Biochemist: How does an antibody grip a surface where charged lysines sit beside exposed hydrophobic side chains? That is the problem posed by this site on the BON domain-containing protein from Flavihumibacter solisilvae.

The target sequence, possibly a single domain of the protein, is: MGLIVALSACKPKDADIEKSIAGAISAYPGVSVTVNDGTATLTGEVADESTRSAVETAAKSVKGVKSVNNQLTVPPPPPPPVTINPDATLQQSVSTIITDMKLSKVNAAVSDGVITLTGEIKKAELPGLIQKLNEIKPKKIENKLVIK

The starting antibody Fv is: VH: EVQLQESGPSLVKPSQTLSLTCSVTGDSITSGGWSWIRKFPGNKLEYMGYIDSDGKTYYHPSLKSRISITRDTSKNQYYLQLNSVTTEDTATYYCASDVDGVWGAGTTVTVSS VL: DIVLTQSPATLSVTPGDSVSLSCRASQSIIMLLHWYQQKSHESPRLLIKYEDKRESGIPSRFSGSGSGTDFTLSINSVETEDFGMYFCQQEFSSLETFGGGTKLEIK

Computed backbone of the complex, before any changes:
């Protein structure tokens, strides 16, 4: 009993399916397709996951397609833009001043250009702190410190 | 509630030392800072000096050679000494809490021969 | 030294009047400017600290304003209990100083 497996009658169907998919996905540049035994393999790079899914759906809708092997890649999203938060910059400057003056019991919060001071401070240290904080041009200083 | 009371002589002779006591109730004198202020005839106020919670002292420069502020934490009292007084030192003397902004009733001291 | 000049020295008013007491500093002050009231035979009473922060228990007719070198204590509708001396104080410099006072008296 000889092997007759090499006489597949479906080879023209794969080529016809490829042509039909190529037409269906012609709106998507950079995408390639090959069909083998009714399985469409998609390769290339597309802009986003929505496009990747749309190409797969278009290929699946073609008559004769048994399955789709989606090997399309999506480039990683660009890094988010760097934003400068004015309150974060002011907070860092305030924290540096407090650390440099060794005021371990002073806390500072910054919101909308306003520095709010809480905690404890010695009377002799308060004028110097206020002077240095004013030099970094806050909108306002709210003093809620307890004098110790 | 913090309360302060001054005590000491009402009359001191020129060249002598003025010694005043401030008795504090309602808080420990180690919890904050404590001041001496005086009011001259004619209503002029002068900040004389201060002792902080650690016992460190700060004095008005014009008084620095004559003034001493000390404390006794066991009695919850702090003290003013003003050496070599003259008639210009005649005033009402107040002790005050820097934390609470509370003043004693004041004690009038006259420097006169 | 930061010199505090209060004006007027005496202010004669009728109860119900609204008044403003001036405190002018010889140098700019940031935040550390306070107002005291002293009635006859009483100790000074803190009214306003940090330029405009009314102390607990102080009536709302008292308010502080100003910045830099020019500060104002306002009394809206003076009451008979308000007559007495008013002082400004600064603790911005290492040498704390008081103003010369304004006497608020009945006309």

Structural biologist: All the structures and binding outcomes we discuss are computed, not measured. HC and LC mark the antibody's heavy and light chains, and unprefixed residues belong to the target. Numbering runs sequentially along each chain rather than following an antibody scheme.

At the start, HC D52 and HC D54 pair with the target's K122, while HC D98 and LC E96 pair with K123. The CDR-L1 loop lies against a helix bearing L126, P127 and I130, and CDR-L2 meets the strand from K140 to N143. This is our baseline until a design improves on it.

Biochemist: What happens with HC S35Q + LC L32F?

Structural biologist: It underperforms in silico, so the baseline stays. HC S35 in CDR-H1 only grazes K123, whereas LC L32 in CDR-L1 rests against L126 and P127. Both replacements are larger and may crowd the interface, but the variant has no reliable binding geometry in which to check that.

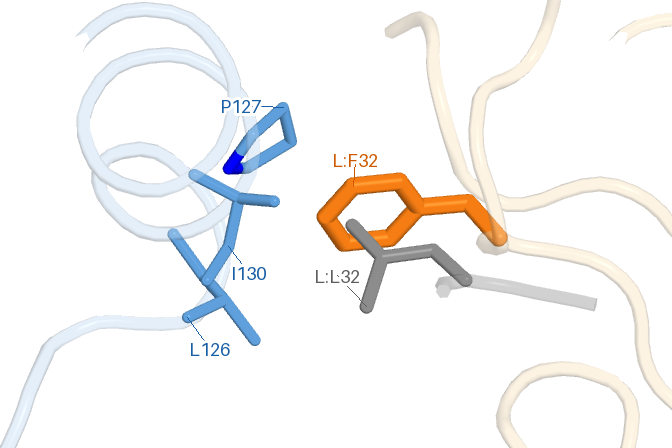
LC L32F is shown with target L126, P127 and I130, with the old side chain gray, the new one orange and target residues blue. These views use one predicted model apiece and draw its polar contacts as dashes; a bond that most other predictions lack is treated as absent in the text.

Biochemist: And HC D98M + LC Y50L?

Structural biologist: The calculation strongly disfavors it. HC D98 in CDR-H3 forms a salt bridge with K123, and LC Y50 in CDR-L2 lies against N143 and hydrogen-bonds to it. The new arrangement is uncertain, but neither hydrophobic replacement can supply those polar interactions, which plausibly explains the loss.

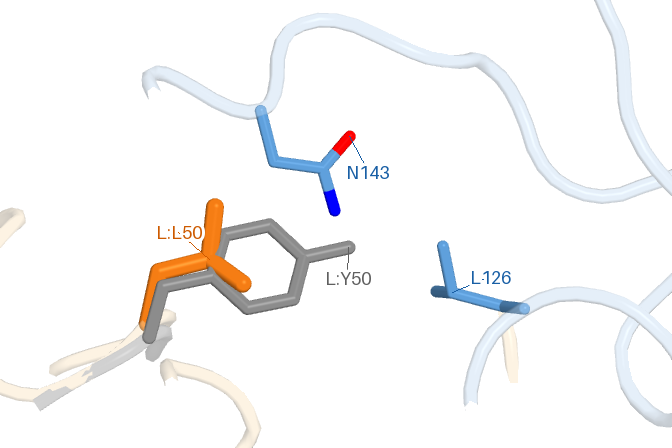
LC Y50L is overlaid on the earlier design's pose, with target L126 and N143.

Biochemist: How does HC S53I + LC L32Y fare?

Structural biologist: It is predicted to be very harmful. HC S53 in CDR-H2 makes only glancing contact with K122 and K148. Tyrosine may be too bulky where LC L32 meets L126 and P127, although without a dependable model of the complex I cannot exclude trouble from the isoleucine.

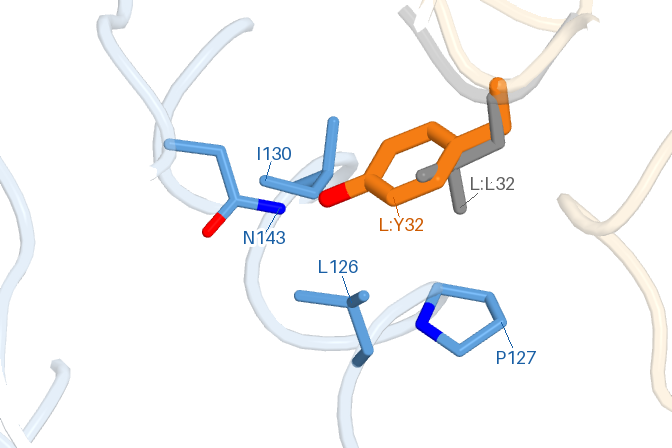
LC L32Y is placed on the earlier design's pose, beside target L126, P127, I130 and N143.

Biochemist: What about HC S35P + LC E96I?

Structural biologist: That underperforms badly in silico. Isoleucine removes the charge that LC E96, in CDR-L3, offers K123. Proline at HC 35, near the same lysine, removes a backbone hydrogen-bond donor and could distort the local fold. Either might matter, and the variant's own contacts remain unresolved.

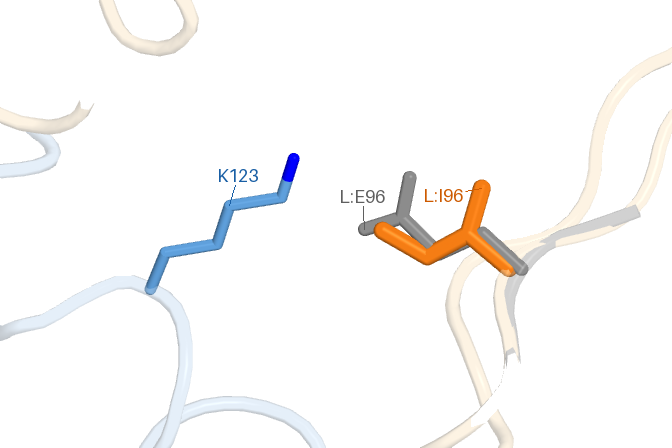
LC E96I is superimposed on the earlier design's pose, with target K123.

Biochemist: What comes of LC L32I + LC Y50D?

Structural biologist: It is heavily disfavored by the calculation, which finds no convincing placement for it. Isoleucine branches closer to the backbone than leucine, so it may fit L126 and P127 less well. Aspartate, meanwhile, lacks the ring and reach that LC Y50 brings to N143.

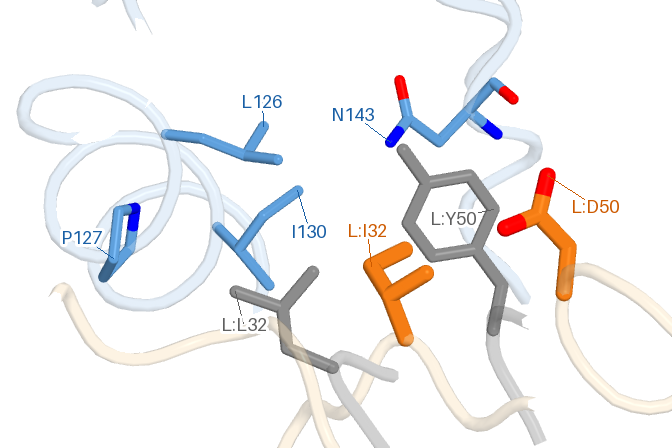
LC L32I + LC Y50D is shown with target L126, P127, I130 and N143.

Biochemist: What about HC V99N + LC M31I?

Structural biologist: This design outperforms the start in silico and becomes the baseline. In CDR-H3, HC V99 rests on I147, while the asparagine lies against V146 and hydrogen-bonds to the I147 backbone. In CDR-L1, LC I31 keeps methionine's contacts with I130 and I141 but gives up N143.

Nearby, LC I30 gains contact with Q131, LC L32 with I130, and LC Y50 with L126. The benefit could come from the backbone hydrogen bond, a snugger fit along the helix, or both.

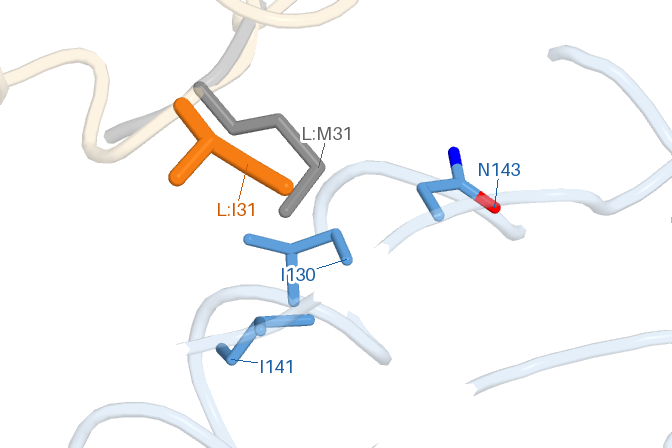
LC M31I is shown with target I130, I141 and N143.

Biochemist: From there, what does HC D52Y + LC I31F do?

Structural biologist: It is predicted to be very harmful, and no trustworthy complex emerges. Tyrosine cannot keep the salt bridge from HC D52 in CDR-H2 to K122. Phenylalanine remains hydrophobic, but its rigid ring may not fit against I130 and I141 where methionine and isoleucine do.

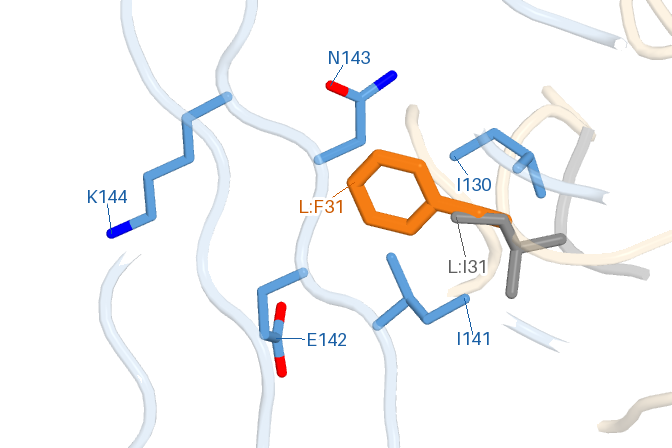
LC I31F is overlaid on the earlier design's pose, with target I130, I141, E142, N143 and K144.

Biochemist: And HC D98E + LC E96Y?

Structural biologist: The calculation disfavors it by a wide margin. Both original acids lie against K123 and form salt bridges with it. Tyrosine removes a charge, while glutamate keeps one on a longer arm. I suspect this upsets the lysine's surroundings, but the structure is too uncertain to show how, and glutamate alone might be tolerated.

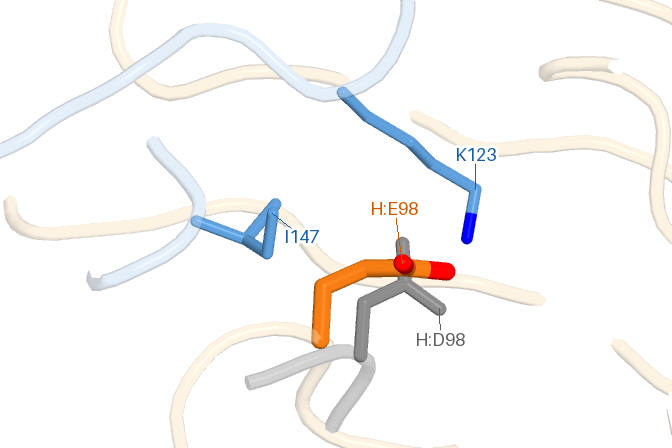
HC D98E is placed on the earlier design's pose, beside target K123 and I147.

Biochemist: How does HC D98Q + LC Y50N compare?

Structural biologist: It greatly underperforms the baseline in silico. Glutamine can hydrogen-bond but cannot balance the charge of K123 as HC D98 does. Asparagine is probably too small to span L126 and N143 like LC Y50. That is chemical reasoning, since the new contacts cannot be assigned reliably.

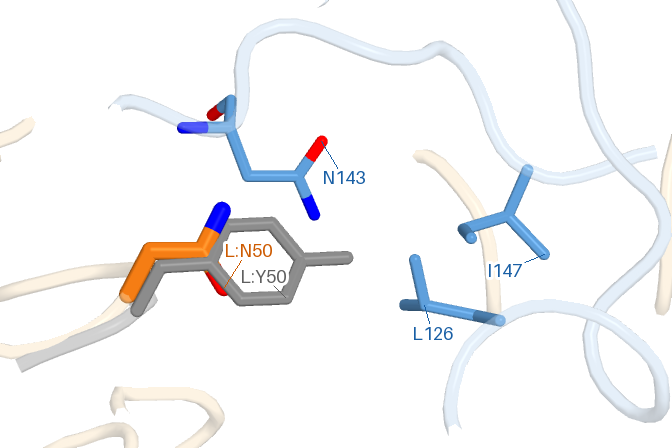
LC Y50N is superimposed on the earlier design's pose, with target L126, N143 and I147.

Biochemist: What happens with HC G33T + LC E96D?

Structural biologist: The pair is predicted to be helpful, and both substitutions join the baseline. HC G33 in CDR-H1 only brushes I147 and K148, whereas threonine sits against K123 and hydrogen-bonds to the K148 backbone. LC D96 loses glutamate's packing against K123 but retains the salt bridge. Threonine may fill spare room while the shorter acid preserves charge pairing, though their contributions cannot be separated.

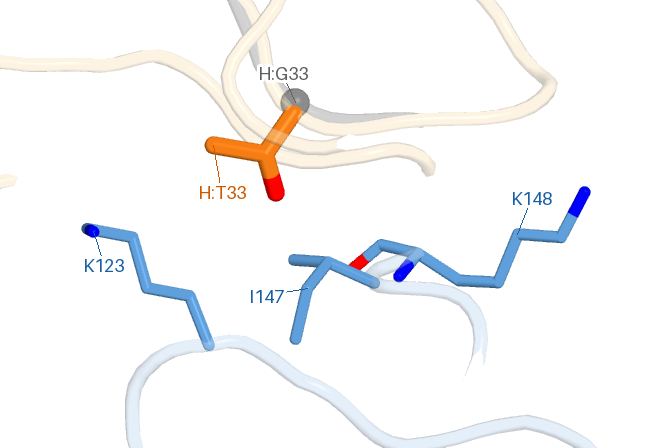
HC G33T is shown with target K123, I147 and K148.

Biochemist: What does HC D52Y + LC L32F do in that background?

Structural biologist: It is strongly disfavored by the calculation, with no credible bound arrangement. In this baseline HC D52 is only marginally in contact with K122 and K148, so a lost salt bridge is a less persuasive explanation. LC L32 nestles against L126, P127 and I130. An aromatic ring could be too large at either position.

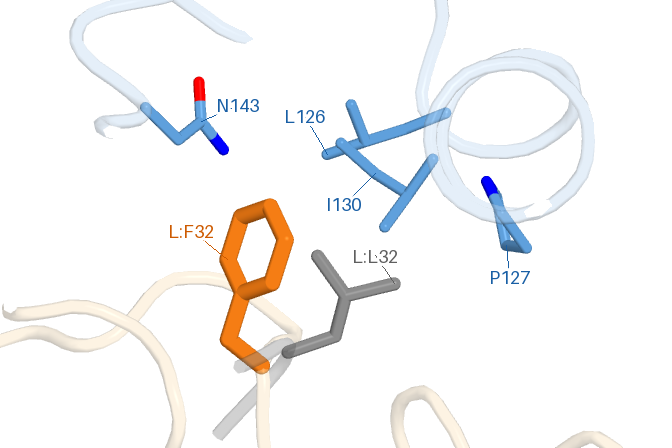
LC L32F is shown with target L126, P127, I130 and N143.

Biochemist: And LC K53Q + LC F92M?

Structural biologist: It is favored by the calculation and becomes the baseline. LC K53 in CDR-L2 forms a salt bridge with E142 but also sits near the positive K140. Neutral glutamine trades both for a hydrogen bond to the N143 backbone. In CDR-L3, LC F92 contacts Q131, while methionine settles against P127. The salt bridge from HC D52 to K122 also returns. Relief of repulsion may contribute, but so may the altered packing.

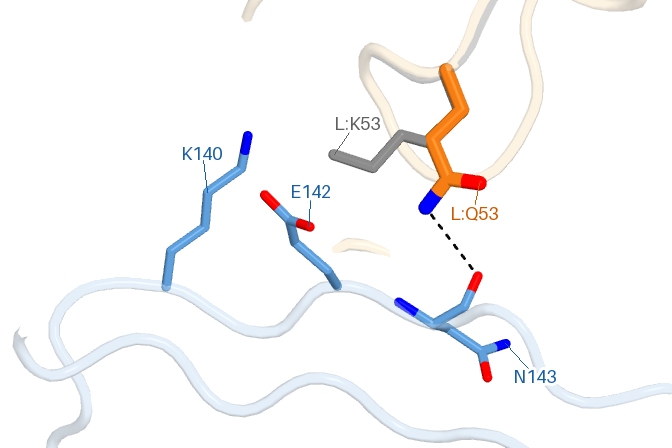
LC K53Q is shown with target K140, E142 and N143.

Biochemist: How does LC I30L + LC L32I fare?

Structural biologist: It is predicted to be very harmful. In CDR-L1, leucine at LC 30 keeps I130 and Q131 but loses N134, and isoleucine at LC 32 keeps P127 and I130 but loses L126. A new contact between LC E91 and K123 evidently does not compensate. Since these substitutions merely exchange isomers, side-chain shape appears to matter along this helix.

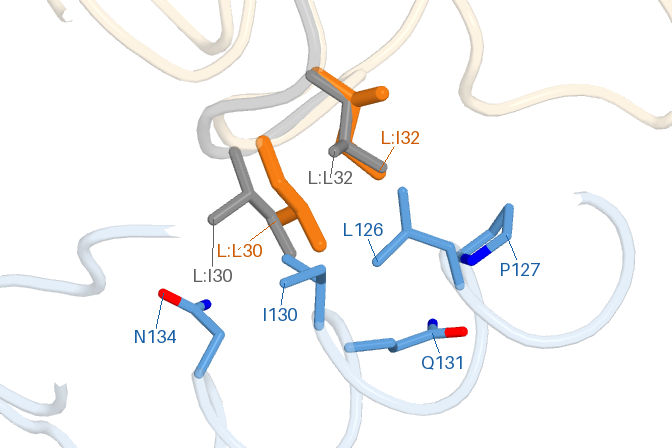
LC I30L + LC L32I is shown with target L126, P127, I130, Q131 and N134.

Biochemist: What about HC Y50R + LC Y50V?

Structural biologist: It underperforms severely in silico, leaving the baseline unchanged. HC Y50 in CDR-H2 lies against K123, and arginine keeps that contact but brings a positive charge close to the lysine. Valine at LC 50 still touches N143 but loses the hydrogen bond and the contact with L126.

Elsewhere, HC T33 loses its hydrogen bond to the K148 backbone, HC D52 its salt bridge to K122, and HC N99 its contact with V146. Repulsion and reduced packing may together unsettle the wider interface.

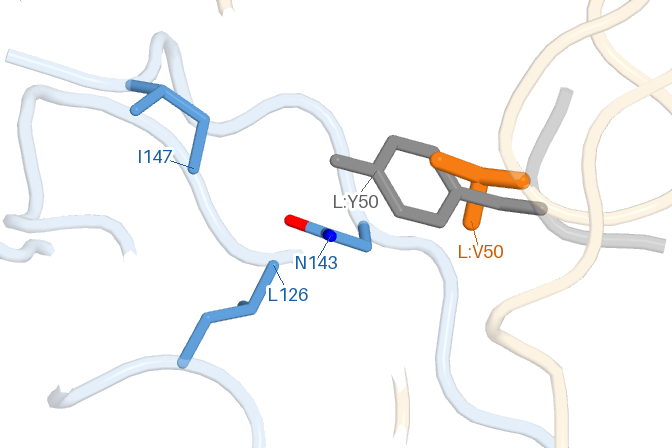
LC Y50V is shown with target L126, N143 and I147.

Biochemist: Which design is best overall?

Structural biologist: The one carrying HC G33T + HC V99N + LC M31I + LC K53Q + LC F92M + LC E96D. It far outperforms the start in silico, and its interface is predicted with confidence.

Its sequences are: VH: EVQLQESGPSLVKPSQTLSLTCSVTGDSITSGTWSWIRKFPGNKLEYMGYIDSDGKTYYHPSLKSRISITRDTSKNQYYLQLNSVTTEDTATYYCASDNDGVWGAGTTVTVSS VL: DIVLTQSPATLSVTPGDSVSLSCRASQSIIILLHWYQQKSHESPRLLIKYEDQRESGIPSRFSGSGSGTDFTLSINSVETEDFGMYFCQQEMSSLDTFGGGTKLEIK

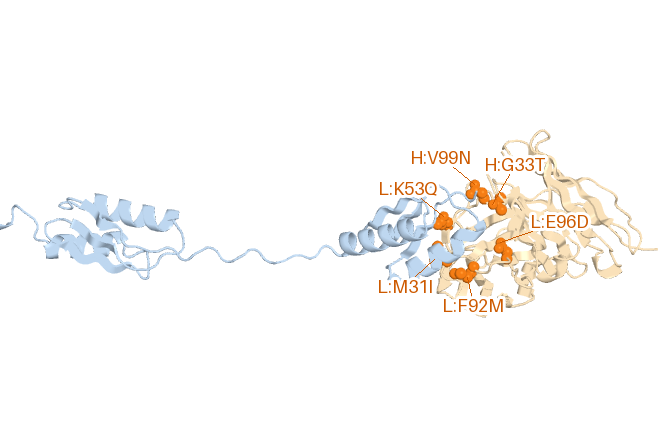
The whole final complex is shown with the target pale blue, the binder pale orange and side chains that differ from the start as orange spheres.

Biochemist: So what does this target want from a binder?

Structural biologist: The predictions favor acids facing its lysines: HC D98, LC E91 and LC D96 around K123, HC D52 and HC D54 at K122, and LC D52 at K140. HC Y50 and HC T33 also pack around K123.

Along the helix and neighboring I141, they favor closely fitting, nonaromatic hydrophobic side chains, namely LC I30, LC I31, LC L32 and LC M92, with the ring of LC Y50 spanning L126 and N143. Where target backbone is accessible, they favor neutral hydrogen-bonding residues: LC Q53 at N143, HC N99 at I147 and HC T33 at K148.

They disfavor designs that remove acids or add positive charge around K123, put aromatic rings at HC 52, LC 31 or LC 32, change the branching at LC 30 and LC 32, or shrink LC Y50. Because every substitution comes paired with another, each of these preferences for a single position remains an inference.